The target is the hydrogenase maturation nickel metallochaperone HypA from Corynebacterium.

Target sequence: MVAVHEVALATQLAKIVARAADGRRVLVVRLQVGALRQVVPQTLQFAWRFVTKDTVLGGAELQVDWIDLTIRCPAGHESSSGDPFDRICPTCGQTGSTIRGDEFRVIDIDVDSP

Starting minibinder sequence: QRRRIRLPKAANDFAEVSIEDFAKENSIAEIREALLFVLEMNREYLSERDERRLRRLIERGESKEEAKRVMIAMNRIIRRAFRRANQ

Computed backbone of the complex, before any changes:
């Protein structure tokens, strides 16, 4: 909904990537994003280009690896959903705990090194 | 030479970011540019009148307090427009 959120996340992302690159030119950033983060991947990619356009990170591609919500109920059933608000086990009706879907982290970056 | 650098969990130190924190950590010029970007990203949901009004408010903003008020107003207007589009 609010794209300011994506700009703020992209700003933090740029700081993290710049530190990891340690002066090298960044070609690709691979980012895991979980459904619970309520982030639109395309909007985040546009925000990334905006934030980085006049920096040493300009031209770096942001690749988003989307992670659906996965819950585990007390009985041990696992289920996946694209709906970040649905934590009810379809097998038994008990409320599950989140085991995947809360990710927002850089897996790796590709850099151009002399 | 292209190489891949894996980032450990500790290097991924993302923090929660509110409108207040964003305004605190960025210059008025940076906030203004971000607001214009957000306006452009939501243009298709906005009436021409609302778009023009928000653009003028963003461009005339001289303080962080004014920019925060514009962010709040933009959020409200976009929420309303988004609800209408999803009826």
């Amino acid at each position: 909904m609010v794209a300011v959120h994506e700009v703020a996340l992209a700003t933090q992302l740029a700081k993290i990537v710049a530190r990891a690159a340690d002066g090298r030119r960044v070609l690709v950033v691979r980012l895991q994003v979980g459904a619970l983060r309520q982030v639109v991947p395309q909007t985040l990619q546009f925000a990334w280009r905006f934030v980085t356009k006049d920096t040493v990170l300009g031209g770096a591609e942001l690749q988003v690896d989307w992670i659906d919500l996965t819950i585990r109920c007390p009985a041990g059933h696992e289920s996946s959903s694209g709906d970040p608000f649905d934590r009810i086990c379809p097998t038994c009706g008990q409320t599950g705990s989140t085991i995947r879907g809360d990710e927002f982290r850089v897996i790796d970056i590709d850099v151009d090194s002399p | 030479q292209r190489r891949r650098i894996r980032l450990p969990k500790a290097a991924n130190d993302f923090a929660e970011v509110s409108i207040e924190d964003f305004a605190k950590e960025n210059s008025i010029a940076e906030i203004r540019e971000a607001l214009l970007f957000v306006l452009e990203m939501n243009r298709e949901y906005l009436s021409e009148r609302d778009e023009r009004r928000l653009r003028r408010l963003i461009e005339r903003g001289e303080s962080k307090e004014e920019a925060k008020r514009v962010m709040i107003a933009m959020n409200r207007i976009i929420r309303r427009a988004f609800r209408r589009a999803n009826q």

Nothing here is measured in an assay: all structures and effects on binding are computed predictions.

## Mutant 1: R2W+A15V+N75L

On the binder's strand, Arg2 lies against target Leu27 and forms a salt bridge with Asp110. The binder's loop residue Ala15 hydrogen-bonds through its backbone to target Gln12, while binder Asn75, in helix 4, has no steady partner.

With these substitutions on the binder, predicted affinity decreases relative to the running best, here the starting design. No reliable bound structure emerges, so the lost salt bridge is only one possible cause.

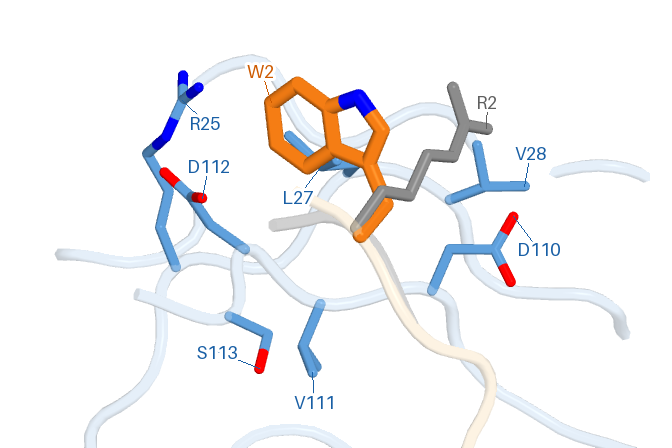
R2W near target Leu27 and Asp110, with the old side chain gray, the new one orange and target residues blue. Each close-up shows one of several predicted models, with close polar atoms joined by dashes; a bond that most other predictions lack is treated as absent in the text.

## Mutant 2: F14I+V38F+N42F

The binder's loop residue Phe14 nestles among target Gln12, Leu13, Ile16 and Phe104. In binder helix 2, Val38 meets target Ala3 and Val4, and Asn42 grazes target Met1.

With all three applied, binding is predicted to be reduced. The complex cannot be modelled with confidence, but isoleucine may fill the Phe14 site poorly, or the new rings may crowd the target's N-terminus.

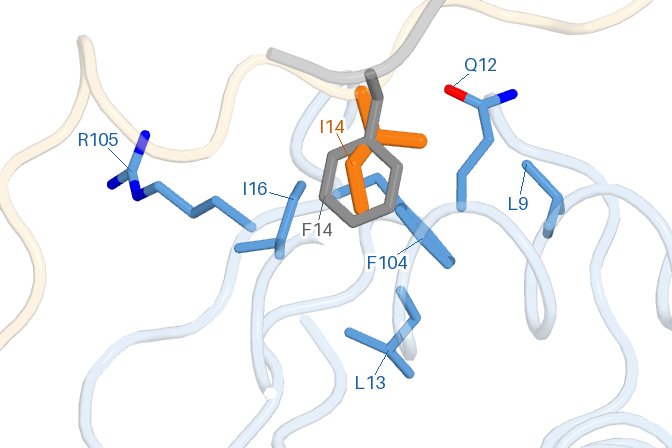
F14I beside target Gln12, Leu13, Ile16 and Phe104.

## Mutant 3: R4E+I5K+A34V

On the binder's strand, Arg4 forms salt bridges with target Asp108 and Asp110, while Ile5 pairs backbones with target Ile109 and touches Val111. Binder Ala34 brushes target Val7 and Phe50.

The result is a looser predicted binder than the running best, with no dependable placement. Glutamate facing two aspartates could be repelled, though no substitution is isolated.

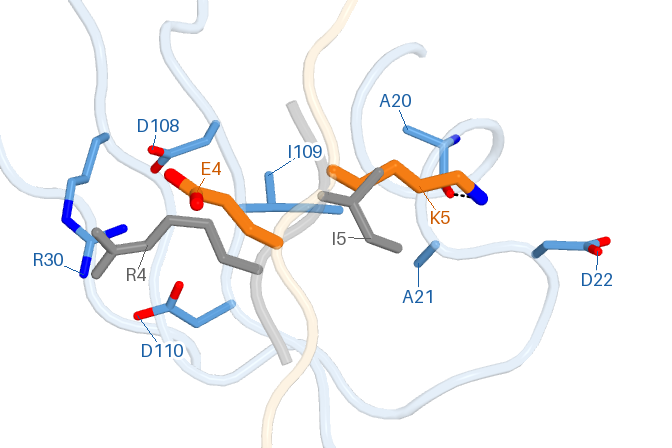
R4E+I5K near target Asp108, Ile109 and Asp110.

## Mutant 4: N12T+A34E+M41R

The binder's loop residue Asn12 rests on target Arg105 and Val106, hydrogen-bonding to the latter's backbone. In binder helix 2, Ala34 sits near target Val7 and Phe50, and Met41 leans on target Phe46.

This mutant is expected to bind worse, and its contacts are uncertain. Losing the asparagine's bond or adding charges beside a hydrophobic patch might be responsible.

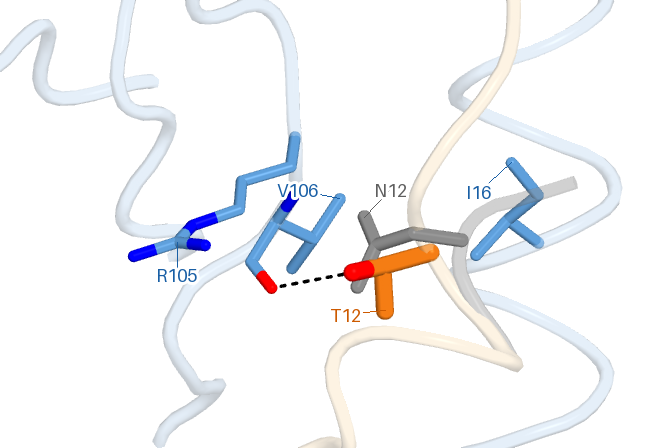
N12T beside target Ile16, Arg105 and Val106.

## Mutant 5: R3E+F14V+V38F

Binder Arg3 pairs backbones with target Val111, close to the target's similarly charged Arg24. Binder Phe14 occupies the site around target Ile16, and binder Val38 touches target Ala3 and Val4.

The model suggests these substitutions make the binder looser, and cannot place it reliably. As in mutant 2, a smaller residue at position 14 accompanies a larger one at 38, and either could outweigh any relief of repulsion.

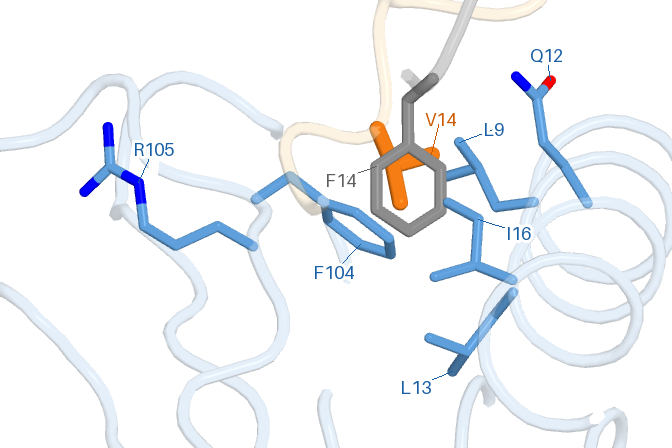
F14V beside target Leu13, Ile16 and Phe104.

## Mutant 6: R3A+R6E+F14L

Binder Arg3, near target Arg24, and binder Phe14, against target Leu13 and Phe104, change again. Arg6, on the binder's strand, only skims target Ile107 and Asp108.

Computed affinity roughly matches the running best, so the starting design stays. Binder Leu14 keeps the ring's neighbours and adds backbone hydrogen bonds to target Arg37 and Phe104. The repulsion at position 3 disappears, but binder Lys9 approaches target Arg105, and binder Asp13 loses its salt bridge to target Arg19. Gains and losses may cancel.

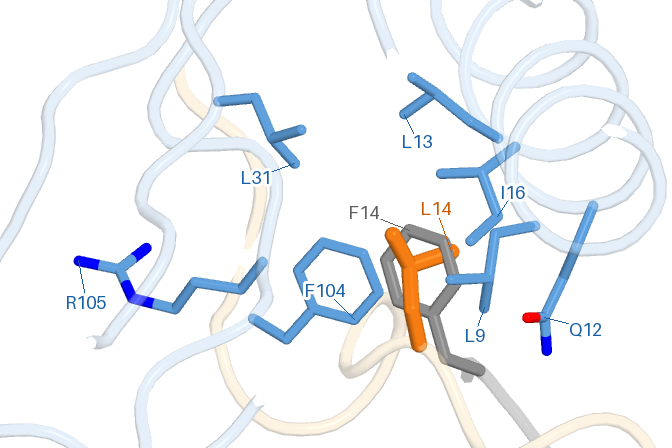
F14L among target Gln12, Leu13, Ile16 and Phe104.

## Mutant 7: R2P+D13F+V38A

Binder Arg2 and Asp13 form salt bridges with target Asp110 and Arg19, respectively. Binder Val38 covers target Ala3 and Val4.

With these substitutions applied, modelled binding is reduced, and no convincing complex forms. Two charge pairs are removed and proline generally suits strands poorly, so several explanations are plausible.

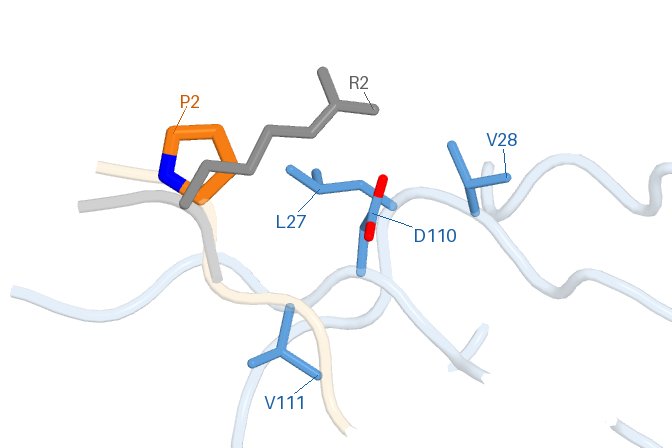
R2P near target Leu27 and Asp110.

## Mutant 8: S18P+R79P

Neither Ser18, in binder helix 1, nor Arg79, in binder helix 4, has a steady contact with the target.

The pair yields a far tighter predicted binder and becomes the running best. Binder Pro18 sits against target His5, Ala8, Leu9 and Gln12, whereas Pro79 just reaches target Met1. Binder Ile19 gains target Val4 and binder Asp21 forms a salt bridge with target Lys15, although binder Ala15 and Val17 lose their contacts. Proline may steady the start of helix 1 while offering a nonpolar face, but the two prolines' contributions cannot be separated.

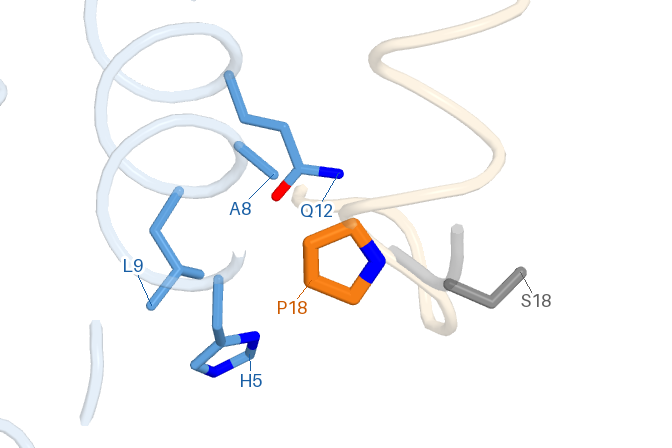
S18P beside target His5, Ala8, Leu9 and Gln12, with the old binder laid onto the new pose.

## Mutant 9: L7N+Y45L+F82Y

Just past the binder's strand, Leu7 lies among target Ala20, Val106, Asp108 and Ile109. Binder Phe82 rests on target Met1, which binder Tyr45 touches lightly.

This mutant is predicted to bind far worse, with no trustworthy structure. A polar asparagine in a largely hydrophobic site is a reasonable suspect, though the changes near target Met1 may contribute.

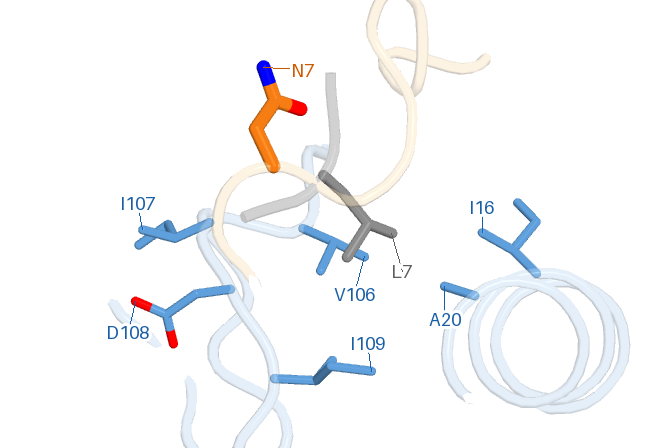
L7N near target Ala20, Val106 and Ile109.

## Mutant 10: R3K+V17D+F37W

Binder Arg3 remains near target Arg24, and the binder's loop residue Val17 now has no steady partner. Phe37, in binder helix 2, touches target Val7 and Phe50.

These substitutions are expected to make the binder tighter, and all are carried forward. Binder Trp37 spans target Val2, Val7, Phe46, Ala47 and Phe50, and binder Met74 gains target Val4. Binder Lys3 keeps the charge conflict and Asp17 makes no steady contact, so the broader ring is the likeliest explanation, although it is not tested alone.

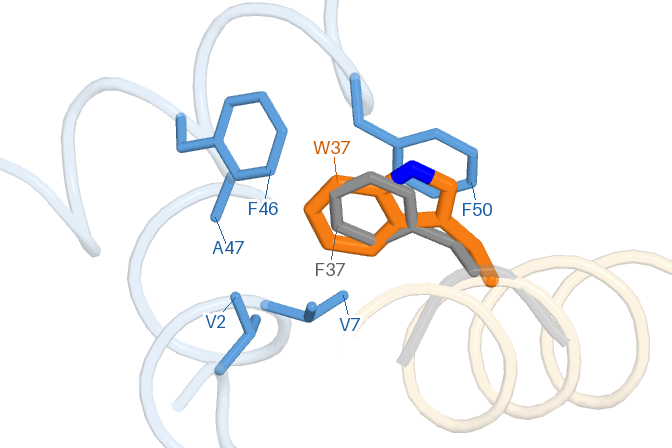
F37W against target Val2, Val7, Phe46, Ala47 and Phe50.

## Mutant 11: K3I+L7M

Binder Lys3 pairs backbones with target Val111 near Arg24, and binder Leu7 fills the site between target Ala20, Val106 and Ile109.

Predicted affinity is level with the running best, which stays. Binder Ile3 sheds the repulsion and touches target Ser113, while Met7 trades packing against target Ile109 for Ile107. The salt bridge from binder Asp21 to target Lys15 is lost. Position 7 appears to tolerate another flexible hydrophobic residue.

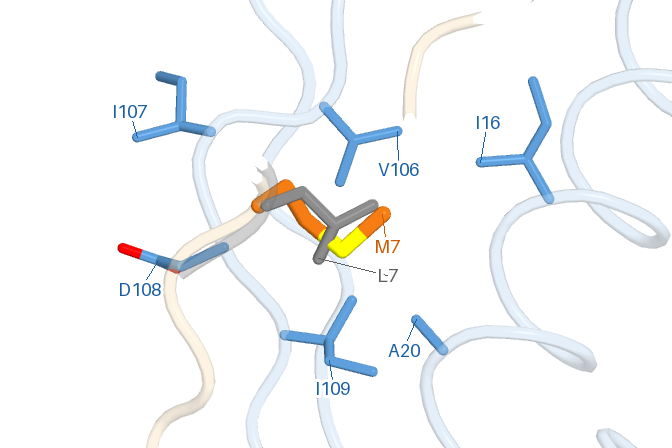
L7M among target Ala20, Val106, Ile107 and Ile109.

## Mutant 12: F22M+E30R+M41E

Phe22, in binder helix 1, contacts target Val7, Ala8 and Thr11. In binder helix 2, Glu30 has no steady partner, and Met41 touches target Val2 and Phe46.

With all three applied, predicted binding is enhanced, making this the running best. Binder Arg30 hydrogen-bonds to the backbone of target Val51, Met22 keeps target Val7 and Ala8, and Glu41 retains the methionine's neighbours. Binder Asn75 now touches target Val4 and bonds to the backbone of His5, and binder Ala15 regains its bond to target Gln12. The added hydrogen bonds may explain the gain, but credit belongs to the set.

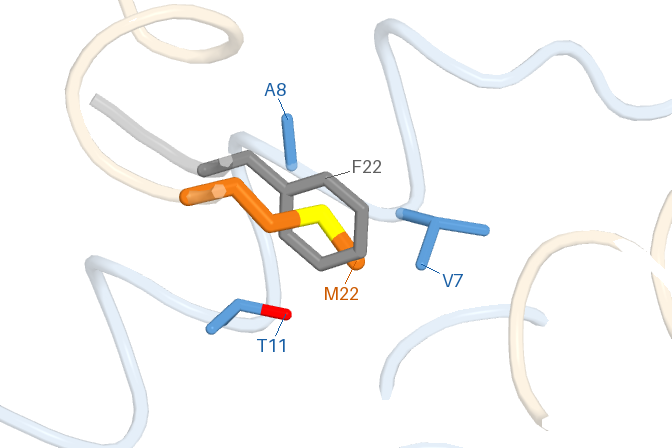
F22M beside target Val7, Ala8 and Thr11.

## Mutant 13: L7Q+D13E+F14L

In the binder's loop, Leu7 packs around target Val106, Asp13 pairs with target Arg19, and Phe14 reaches target Leu13 and its neighbours.

The resulting binder is modelled as looser than the running best. Binder Gln7 keeps only its backbone bond to target Ile107, Glu13 loses the salt bridge, and Leu14 no longer reaches target Leu13. The loop probably suffers from these combined losses. Note that preserving a charge does not guarantee preserving its salt bridge.

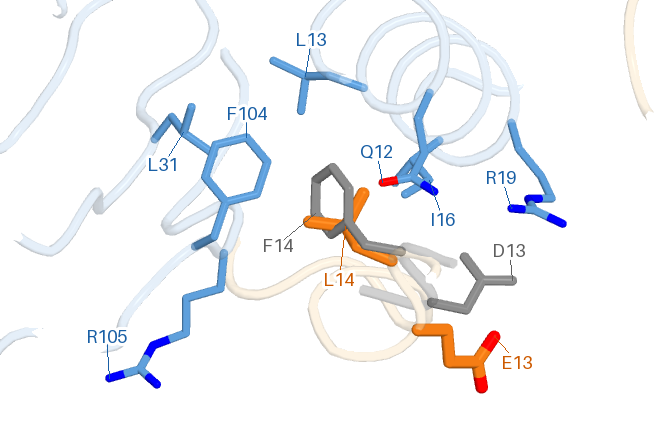
D13E+F14L near target Leu13, Ile16, Arg19 and Phe104.

## Mutant 14: W37Y+M74L

Binder Trp37 covers target Val2, Val7, Phe46, Ala47 and Phe50. Met74, in binder helix 4, touches target Val4.

This mutant binds worse, according to the prediction. Binder Leu74 still meets target Val4, but Tyr37 keeps only target Val7 and Phe50, and binder Ala34 and Glu41 lose nearby packing. Together with mutant 10, this suggests that the patch favors tryptophan's larger surface over a single ring.

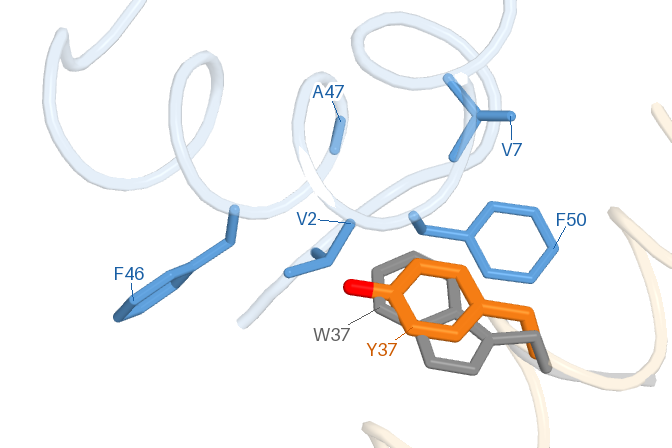
W37Y beside target Val2, Val7, Phe46 and Phe50.

## Mutant 15: I5R+F14L

Binder Ile5 pairs backbones with target Ile109 and leans on Val111. Binder Phe14 contacts target Gln12, Leu13, Ile16 and Phe104.

The pair is predicted to make the binder looser. Binder Arg5 keeps the strand contacts and bonds to the backbones of target Ala20 and Ala21, but brings positive charge near target Arg24. Binder Leu14 again misses target Leu13, and binder Ala11 and Ala15 lose backbone hydrogen bonds. Repulsion and a poorly seated loop may outweigh the new bonds.

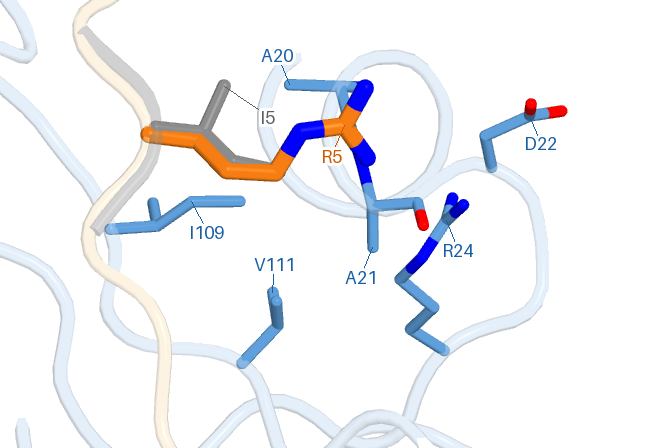
I5R near target Ala20, Ala21, Arg24 and Val111.

## Mutant 16: A15V+E25K

Binder Ala15 bonds through its backbone to target Gln12, and Glu25, in binder helix 1, makes only glancing contact with target Lys15.

Computed affinity is about the same, and the running best stays. Both new residues keep those contacts, plausibly because neither contact depends much on the side chain. Binder Phe14 and Pro18 gain some packing, perhaps offset by the lost salt bridge between binder Asp21 and target Lys15.

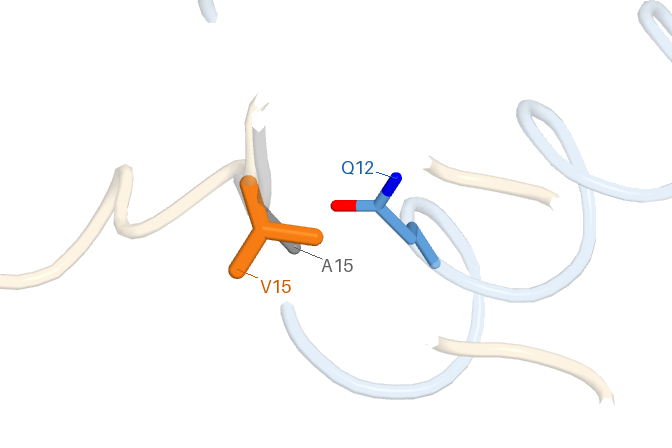
A15V beside target Gln12.

## Mutant 17: R2L+I19F+V38I

Binder Arg2 contacts target Leu27 and Asp110, binder Ile19 touches target Val4, and binder Val38 touches target Ala3.

With these applied, binding is expected to be maintained, and none is kept. Binder Leu2 gives up the salt bridge and rests on target Asp112. Binder Phe19 spreads over target Val4, His5 and Ala8, while Ile38 shifts to target Val4 and Val7. Extra packing may compensate for the lost charge pair, which appears dispensable here.

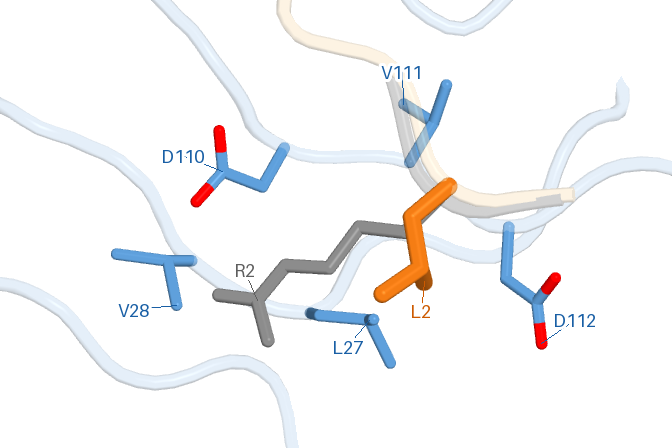
R2L near target Leu27, Asp110 and Asp112.

## Mutant 18: L7I+N12L+F14L

In the binder's loop, Leu7 reaches target Ala20, Val106, Asp108 and Ile109, Asn12 bonds to the backbone of target Val106, and Phe14 sits by target Leu13.

This combination gives a far looser predicted binder than the running best. Binder Ile7 contacts only target Val106 and Ile107, Leu12 cannot make the side-chain hydrogen bond, and Leu14 loses target Leu13. Binder Ala11 and Asp13 also release target Arg19. Weakening neighbouring anchors together probably accounts for the large drop.

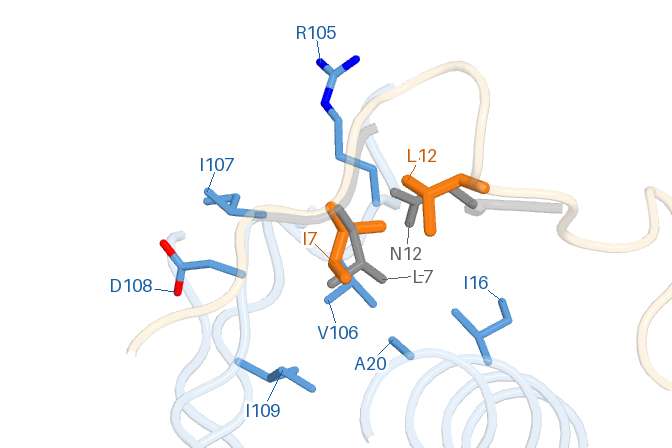
L7I+N12L near target Ala20, Arg105, Val106 and Ile109.

## Mutant 19: R6E+P18A

Binder Arg6 lies at the fringe of target Ile107 and Asp108, and binder Pro18 rests on target Ala8 and Leu9.

This mutant is predicted to bind about equally well and is not adopted. Binder Glu6 stays peripheral, and Ala18 keeps the proline's contacts. A small nonpolar residue may therefore suffice at position 18, which cautions against attributing mutant 8 to this proline's rigidity alone.

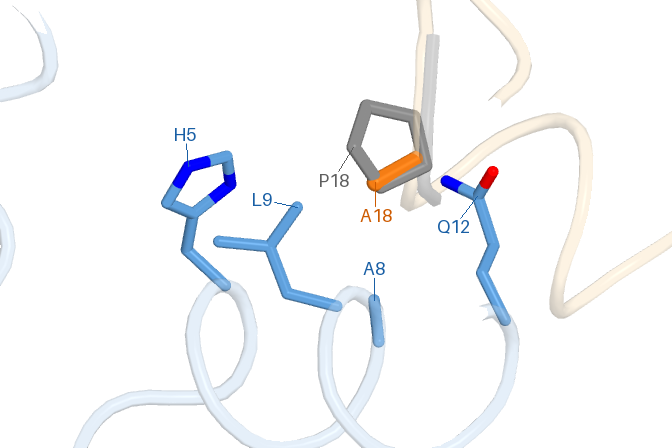
P18A beside target His5, Ala8, Leu9 and Gln12.

## The final design

The overall best is mutant 12, which carries R3K+V17D+S18P+F22M+E30R+F37W+M41E+R79P. It is predicted to bind far better than the starting design, with a confidently modelled interface.

Final sequence: QRKRIRLPKAANDFAEDPIEDMAKENSIARIREALLWVLEENREYLSERDERRLRRLIERGESKEEAKRVMIAMNRIIPRAFRRANQ

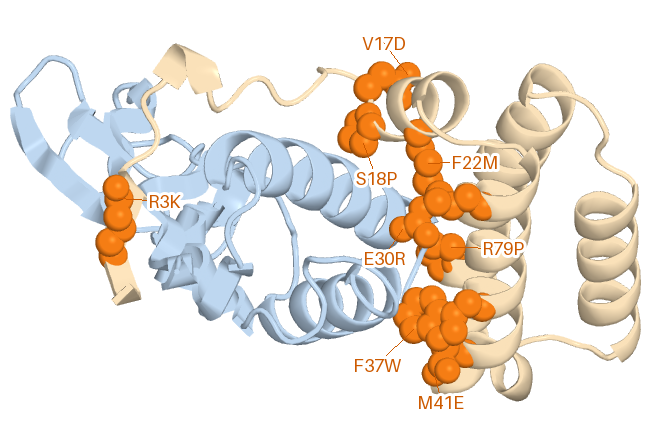
The whole final complex, with the target pale blue, the binder pale orange and side chains that differ from the start as orange spheres.

## What this target wants

The predictions favor a binder strand that pairs backbones with the target's C-terminal strand, followed by a well-anchored loop. That loop does best with leucine or methionine at binder position 7, a hydrogen-bonding Asn12, Asp13 facing target Arg19, and Phe14. Leucine at 14 is tolerated in one early mutant, but loses target Leu13 in every later one.

On the binder's helices, the predictions favor a small nonpolar residue at 18, hydrophobic residues at 19 and 22 against the target's first helix, and Trp37 across target Phe46 and Phe50. Binder Arg30 adds a bond to the target's backbone, and helix 4 covers target Met1 and Val4. Binder positions 3, 6, 15 and 25 appear more permissive.

The changes to avoid, inferred from combined substitutions, are polar residues at binder position 7, positive charge at 5, β-branched residues at 7 or 14, a smaller ring at 37, phenylalanine at 38, and possibly proline at 2 or an acid at 4.